# Side-chain swaps in a nanobody against human BolA-like protein 2

The target was human BolA-like protein 2.

Target sequence: MELSAEYLREKLQRDLEAEHVEVEDTTLNRCSCSFRVLVVSAKFEGKPLLQRHRLVNACLAEELPHIHAFEQKTLTPDQWARERQK

Starting nanobody, numbered sequentially along the chain: EVQLVESGGGVVQPGGSLRLSCAASGFTHPIVEMYWYRQAAGIERELIASITSGGSTSYVKSVKGRFTISRDNSENTMYLQMNSLRAEDTGLYYCATLSLNPRRETLALHWGQGTLVTVSS

Structure prediction before any mutation:
């Protein structure tokens, strides 16, 4: 499976109906496909951090076995608006 | 650099035992949960056991009573003791870790490369 930051960004945006998605390829060597993502979605409202993590992981169930390291930050639209005011 | 190294896989007869190890290194944030997954040929990877940093464990029904997960927090090492092995336990066994950056409120999942367990007569 060929994984790219753009592929992941589009899938997360579509499947989580995300208001904003950022994906960074953090691969340090050619044997270790790694990504960092920021996902902003109303679907995270009212959910604790681990539950948001599980929603993202469920969305990427087919991709995650091929990703060595996956770091995520999950924000509600209100949390994202506050972070942008900094 | 974060690394997870599984070991202890091999070939055993039904009813036999194996102990898998997962050594985690290079982490700069606390590991809050550790997991064992397995993947048989043609099947999606499945979670079979988990352990929190506080020692709470969870197992899927197919392994409960036969497998025991444990961890050594001082070494960031996790173990899976597998007893009464069956042919259906054959597969690649992966460890995984979930770490929390409390300052950024980010969660990171890392996977190992897997160790092969074959149960055959």
């Amino acid at each position: 499976m060929e994984l790219s930051a753009e592929y992941l960004r589009e899938k997360l945006q579509r499947d989580l109906e995300a208001e904003h998605v950022e994906v960074e390829d953090t691969t340090l060597n050619r044997c270790s496909c790694s990504f960092r993502v920021l996902v902003v979605s109303a679907k995270f409202e009212g959910k604790p951090l681990l539950q948001r993590h599980r929603l993202v992981n469920a969305c990427l169930a087919e991709e995650l076995p091929h990703i060595h390291a996956f770091e995520q930050k999950t924000l509600t639209p209100d949390q994202w608006a506050r972070e942008r005011q900094k | 650099e974060v690394q997870l190294v599984e070991s202890g896989g091999g070939v055993v007869q039904p009813g036999g035992s194996l102990r898998l190890s997962c050594a985690a290194s290079g982490f700069t944030h606390p590991i809050v949960e550790m997991y064992w997954y397995r993947q048989a040929a043609g099947i999606e990877r499945e979670l079979i056991a988990s352990i929190t940093s506080g020692g709470s464990t969870s197992y899927v029904k197919s392994v409960k009573g036969r497998f025991t997960i444990s961890r050594d927090n001082s070494e960031n090492t996790m173990y899976l003791q597998m007893n009464s092995l069956r042919a259906e336990d054959t597969g690649l066994y992966y460890c995984a870790t979930l770490s929390l950056n409390p300052r950024r409120e980010t969660l990171a999942l890392h996977w190992g490369q897997g160790t092969l367990v074959t149960v055959s007569s």

All structures and binding effects described here were predicted by computation, and none was measured in a laboratory.

## P30S and L109S

The first mutant swapped the binder's P30, in CDR1, which had no lasting target contact, and L109, in CDR3, which shared a backbone hydrogen bond with target F70. It was a better predicted binder and became the baseline. S109 kept that bond and S30 stayed off the target, so the contacts did not explain the gain.

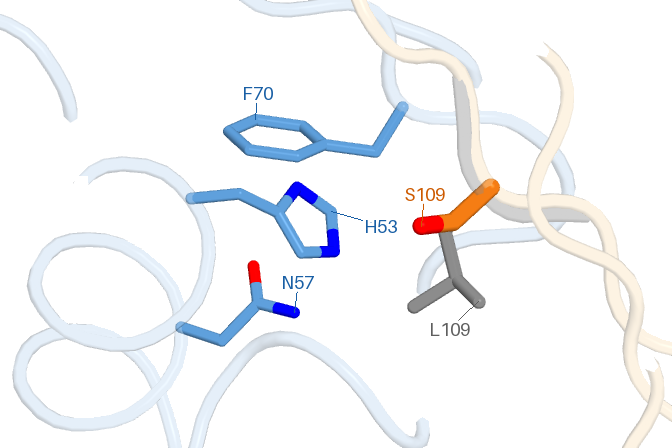
L109S beside target H53, N57 and F70, with the old side chain gray, the new one orange and target residues blue. Throughout, dashed lines are the polar contacts of just the one model drawn; the text counts only contacts that most of the models share.

## E105D and S109M

In CDR3, E105, which grazed target L49 and K73, became aspartate, while S109, bonded to target F70, became methionine. Predicted affinity was lower. M109 reached target H53, but binder E33 lost a salt bridge to target R54 and binder W111 a hydrogen bond to target H68. These losses may have outweighed the new packing.

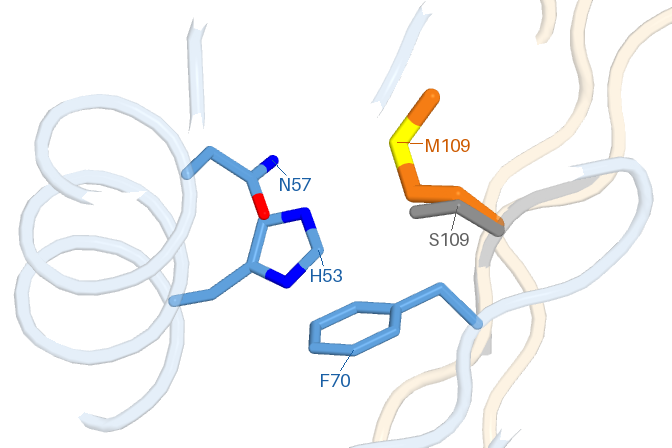
S109M with target H53, N57 and F70.

## S109F

S109, held to target F70 through its backbone, was next swapped alone for phenylalanine. The mutant ranked about the same, and serine stayed. The ring lay against target H53, perhaps offsetting the loss of the salt bridge between binder E33 and target R54.

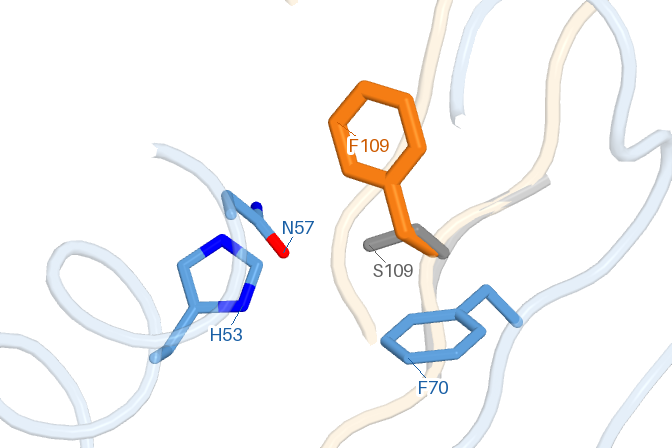
S109F near target H53, N57 and F70.

## E105G and S109I

Glycine replaced E105, loosely touching target L49 and K73, and isoleucine replaced S109 opposite target F70. The modelled interaction got weaker. I109 kept the backbone bond but added no packing, while contacts with target R54, P65 and A69 disappeared. A side chain branched so near the backbone may have fitted poorly.

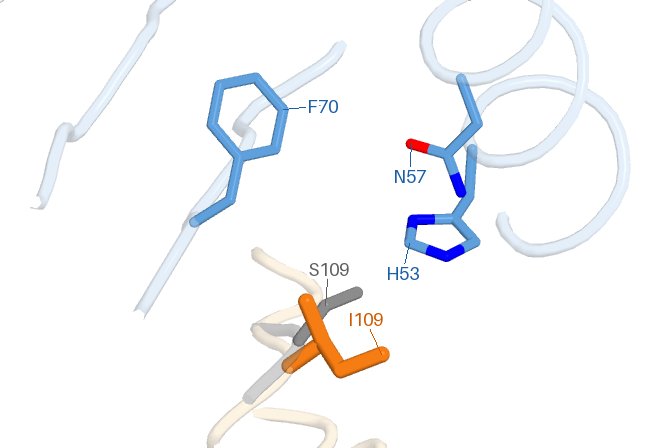
S109I alongside target H53, N57 and F70.

## L107F and A108R

Two CDR3 residues were enlarged: L107, nestled against target L49, L50 and H53, and A108, resting on target E71. This mutant ranked lower. F107 kept the same partners, and R108 formed a salt bridge with E71, but binder R104 lost its own bridge to that residue. R108 also sat near target R36, so charge repulsion may have contributed, as may the bulkier ring.

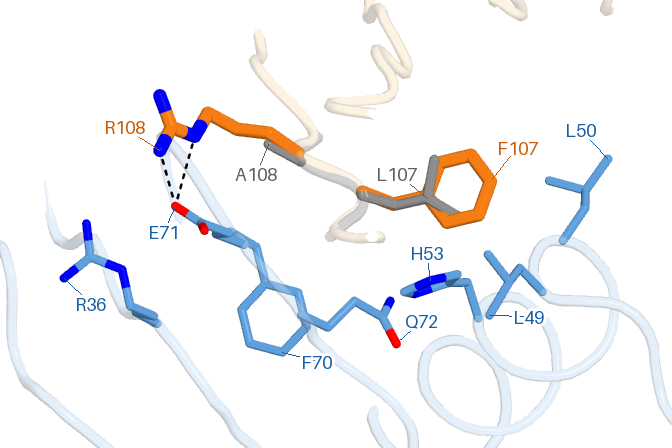
L107F and A108R among target R36, L49, L50, H53 and E71.

## V32I and S109M

Methionine again replaced S109, the backbone partner of target F70, now together with isoleucine at V32, a CDR1 residue without a regular target contact. The predicted effect was slightly positive, and both swaps were kept. M109 leaned on target H53 and I32 brushed target L50. Unlike in the earlier methionine mutant, no contacts were lost elsewhere, which may have let the added packing count.

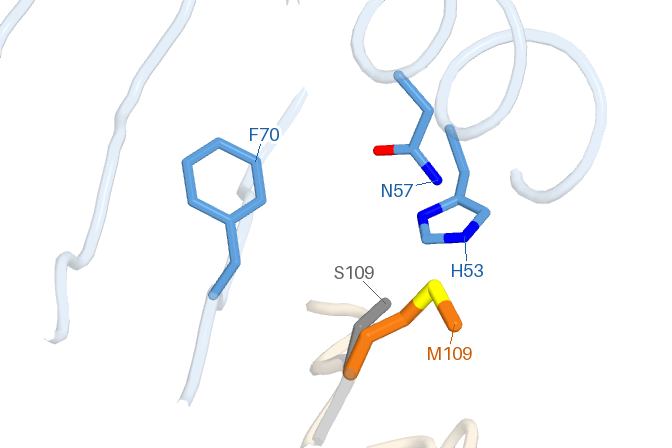
S109M next to target H53, N57 and F70.

## R104K and M109I

In CDR3, R104, which formed a salt bridge with target E71 but lay near target R36, became lysine. M109, against target H53, became isoleucine. Predicted affinity was far lower. K104 only skimmed target K73, and I109 packed against target F70 in place of H53. Losing the salt bridge, the methionine contact or both could have been responsible.

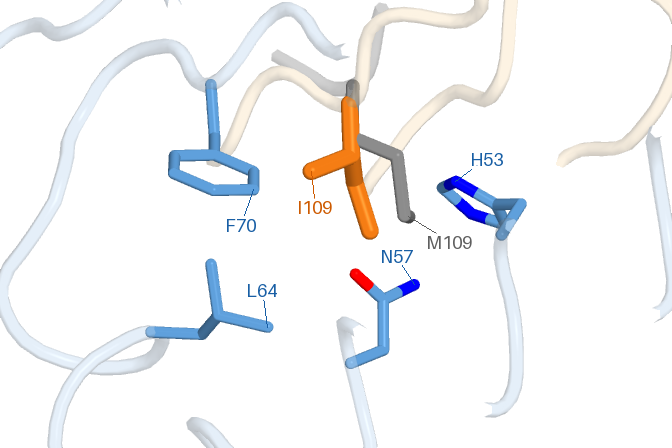
M109I with target H53, N57, L64 and F70.

## M34R, S99T and R104K

R104, close to target E71 and R36, again became lysine, alongside swaps at M34 in CDR1 and S99 in CDR3, neither of which engaged the target. The mutant ranked slightly higher and became the baseline. R34 and T99 found no partners. K104 gave up the salt bridge but also escaped the like charge of R36, and binder E44 settled against target P65. Since lysine was tolerated here, M109I was the likelier cause of the preceding drop.

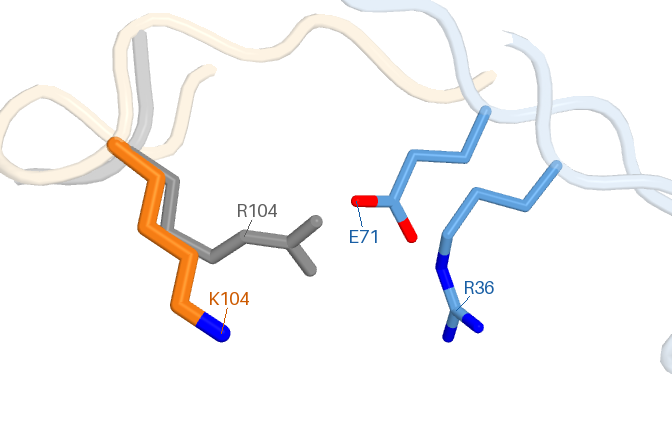
R104K near target R36 and E71.

## H29G

H29, in CDR1, had no persistent contact with the target and was reduced to glycine. The result was a slightly better predicted binder, and the swap was carried forward. G29 made no contact either, and binder I32 eased off target L50, leaving the gain unexplained.

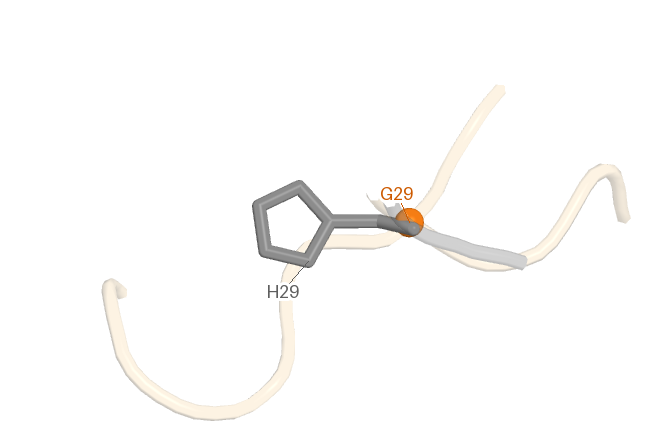
H29G, with no target residue near enough to draw.

## E105Q

Glutamine removed the charge of E105, which lightly touched target L49, Q72 and K73. Predicted affinity was essentially unchanged, and the baseline stood. Q105 rested against L49, while binder W111 lost a hydrogen bond to target H68. The negative charge appeared dispensable.

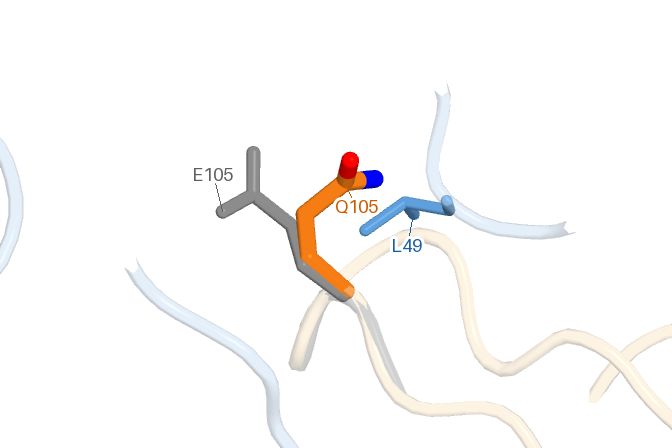
E105Q beside target L49.

## T106Q

T106, in CDR3, lay across target strand residues E71, Q72 and K73 and was swapped for glutamine. The modelled interaction got much weaker. Q106 formed a hydrogen bond with E71 but lost the packing along the strand. This isolated swap suggested that the close fit of compact threonine was worth more than a polar contact from a longer, flexible side chain.

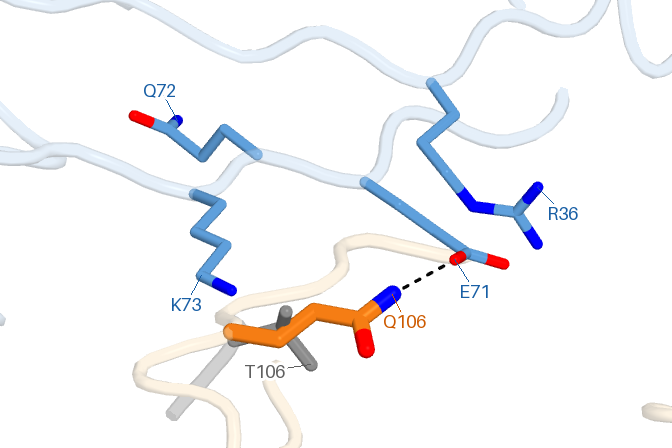
T106Q with target R36, E71, Q72 and K73.

## S58T, L100F and K104E

These swaps changed S58, a CDR2 residue without a target partner, and the CDR3 residues L100 and K104, which grazed target L49 and K73, respectively. The predicted effect was neutral, and none was kept. F100 met L49 more fully and E104 made a backbone hydrogen bond with K73, while binder E105 came near the like-charged target E83. Position 104 did not seem to require a positive charge.

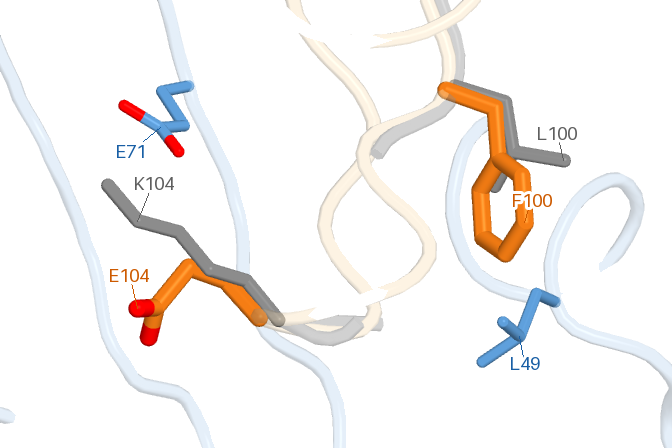
K104E and L100F near target L49 and E71.

## L107T and M109Y

Threonine replaced L107, which contacted target L49, L50 and H53, and tyrosine replaced M109, also on H53. The mutant ranked far lower. T107 still touched H53 and hydrogen-bonded to it but no longer reached either leucine, and Y109 lost H53. Both backbone bonds survived, pointing to lost hydrophobic packing as the probable cost.

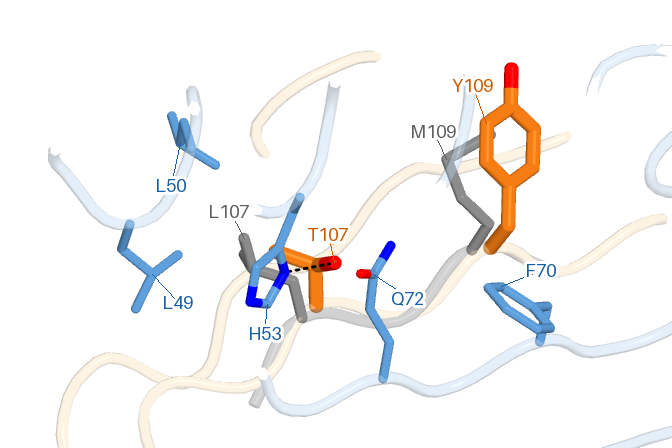
L107T and M109Y among target L49, L50, H53, F70 and Q72.

## K104R and M109L

K104, in faint contact with target K73, and M109, against target H53, both reverted to their starting residues. This gave a much poorer predicted binder. R104 regained its salt bridge to target E71 but pressed against the positive target R36. L109 kept methionine's partners, yet binder R45 traded hydrogen bonds to the backbone of target L64 and I67 for one to P65. Repulsion or this framework shift may have mattered, but the swaps could not be separated.

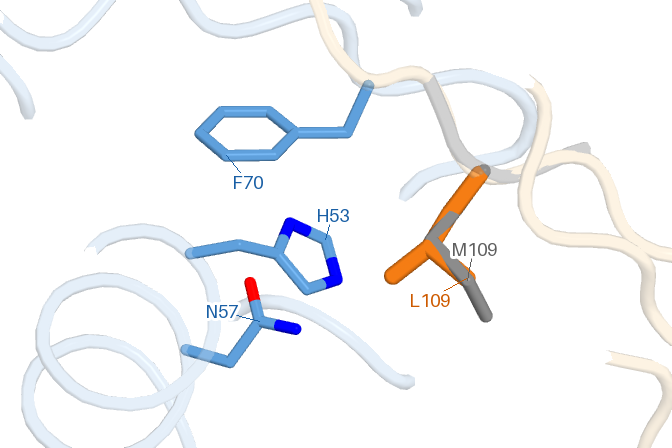
M109L beside target H53, N57 and F70.

## M109Y and H110T

M109, on target H53, became tyrosine, and its CDR3 neighbour H110, on target A69, became threonine. The predicted effect was strongly negative. Both kept their partners, and T110 also reached target H68. However, binder E44 and R45 lost contacts with the target's L64 to I67 stretch, suggesting a less favorable seating of the nanobody.

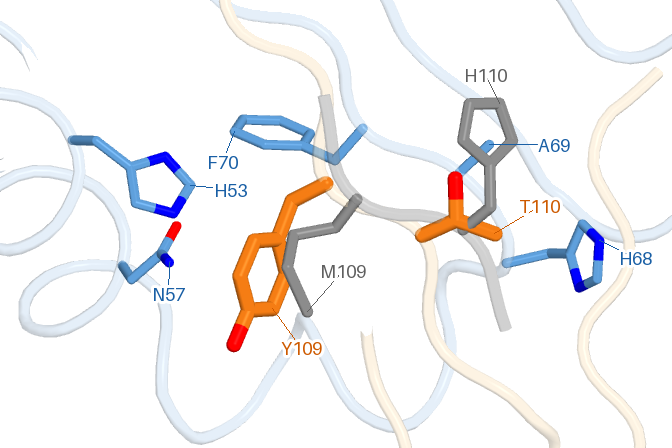
M109Y and H110T with target H53, N57, H68, A69 and F70.

## E105G

E105, which only brushed target L49, Q72 and K73, was now swapped for glycine alone. The modelled interaction held about steady, and glutamate stayed. G105 kept the same light contacts, while binder K104 gained a salt bridge to target E71 and neared target R36. This tolerance suggested that isoleucine had caused the earlier decline with E105G and S109I, although the baseline had since changed.

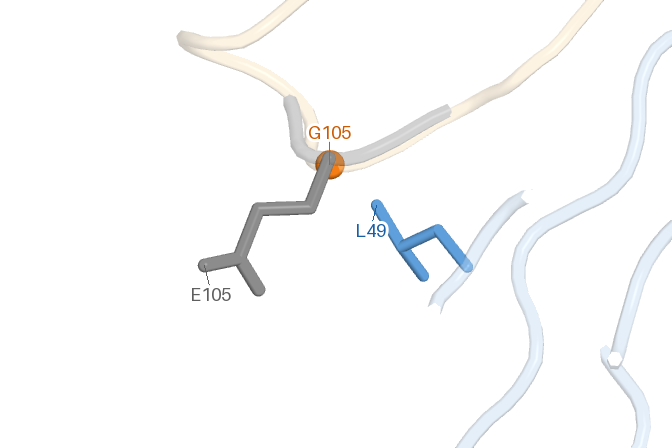
E105G next to target L49.

## N101D and M109Y

N101, a CDR3 residue with no stable target contact, became aspartate, and M109, against target H53, became tyrosine. Predicted affinity was much lower. D101 found no partner, Y109 lost H53, and the contacts of binder E44 and R45 were again disturbed. Every mutant containing Y109 fell sharply, which implicated tyrosine, although it was never tested alone.

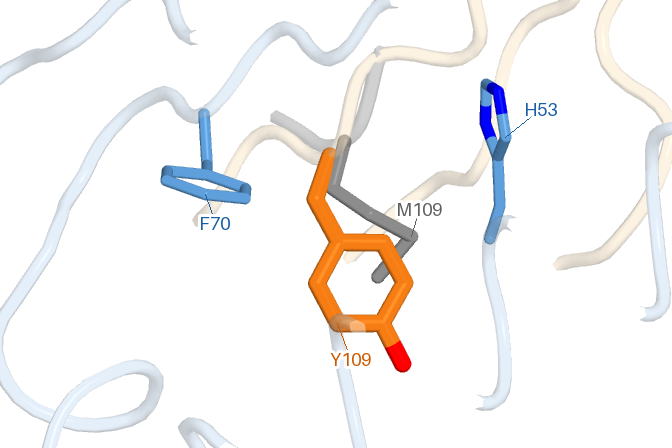
M109Y near target H53 and F70.

## E105Y and T106Y

Tyrosines replaced E105, marginally touching target L49, Q72 and K73, and T106, seated on target E71, Q72 and K73. The mutant ranked far below the baseline. Its position on the target could not be modelled reliably, so no contacts could be assigned. Given the result of T106Q, excess bulk at 106 was a plausible cause.

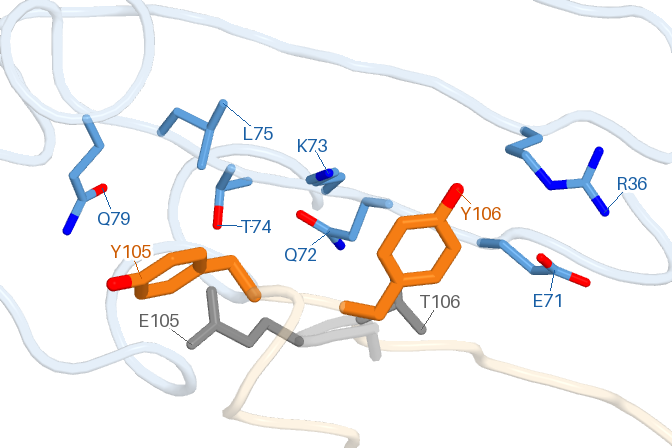
T106Y and E105Y with target residues including R36, E71, Q72 and K73.

## L100W and A108D

L100, grazing target L49, became tryptophan, and A108, against target E71, became aspartate. The modelled interaction became far weaker. W100 lay against L49, but D108 put a negative charge beside E71, and binder T106 lost its contact with that glutamate. Repulsion was the likeliest explanation, since an aromatic residue at 100 had been tolerated earlier.

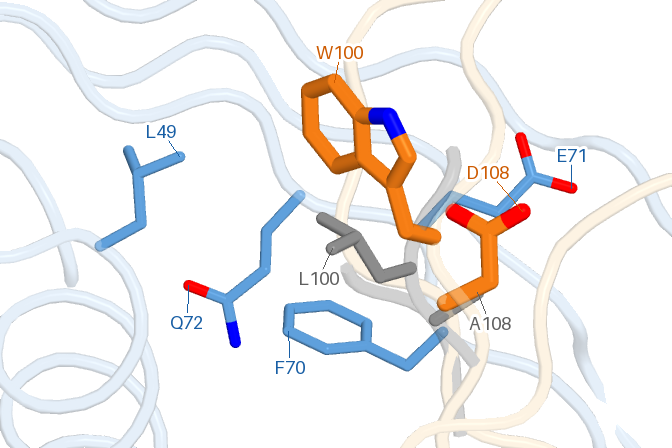
A108D and L100W among target L49, F70, E71 and Q72.

## The final design and what the predictions favor

The best design was the baseline reached with H29G. It carried H29G, P30S, V32I, M34R, S99T, R104K and L109M, ranked far higher than the starting nanobody and had a confidently predicted interface.

Final sequence: EVQLVESGGGVVQPGGSLRLSCAASGFTGSIIERYWYRQAAGIERELIASITSGGSTSYVKSVKGRFTISRDNSENTMYLQMNSLRAEDTGLYYCATLTLNPRKETLAMHWGQGTLVTVSS

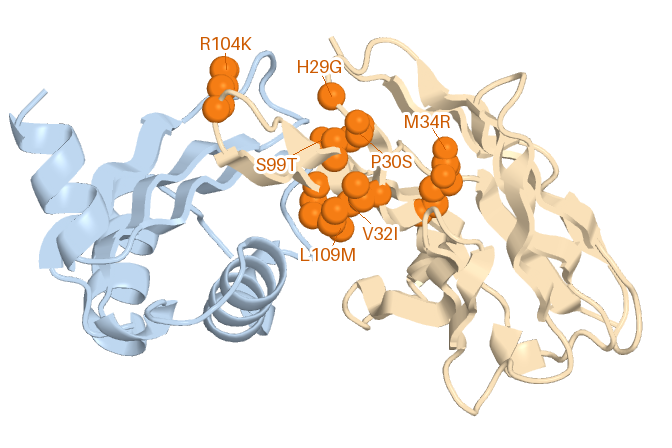
The final complex, with the target pale blue, the binder pale orange and side chains that differ from the start as orange spheres.

The predictions favor a binder that pairs with the target's strand, using backbone hydrogen bonds from binder positions 107, 109 and 111 to target Q72, F70 and the adjoining H68. Binder L98 and H110 added packing against target H53 and A69, while framework residues E44 and R45 held the target's L64 to I67 stretch.

Along CDR3, the favored side chains are compact threonine at 106, leucine at 107 to cover target L49, L50 and H53, and small, uncharged alanine at 108 beside target E71. Flexible methionine suited 109, although its advantage over serine was slight at best and never isolated. Positions 100, 104 and 105 were more permissive.

The predictions argue most directly against a longer side chain at 106. Combined swaps also disfavor either charge at 108, a polar or aromatic residue at 107, and isoleucine, tyrosine or possibly leucine at 109.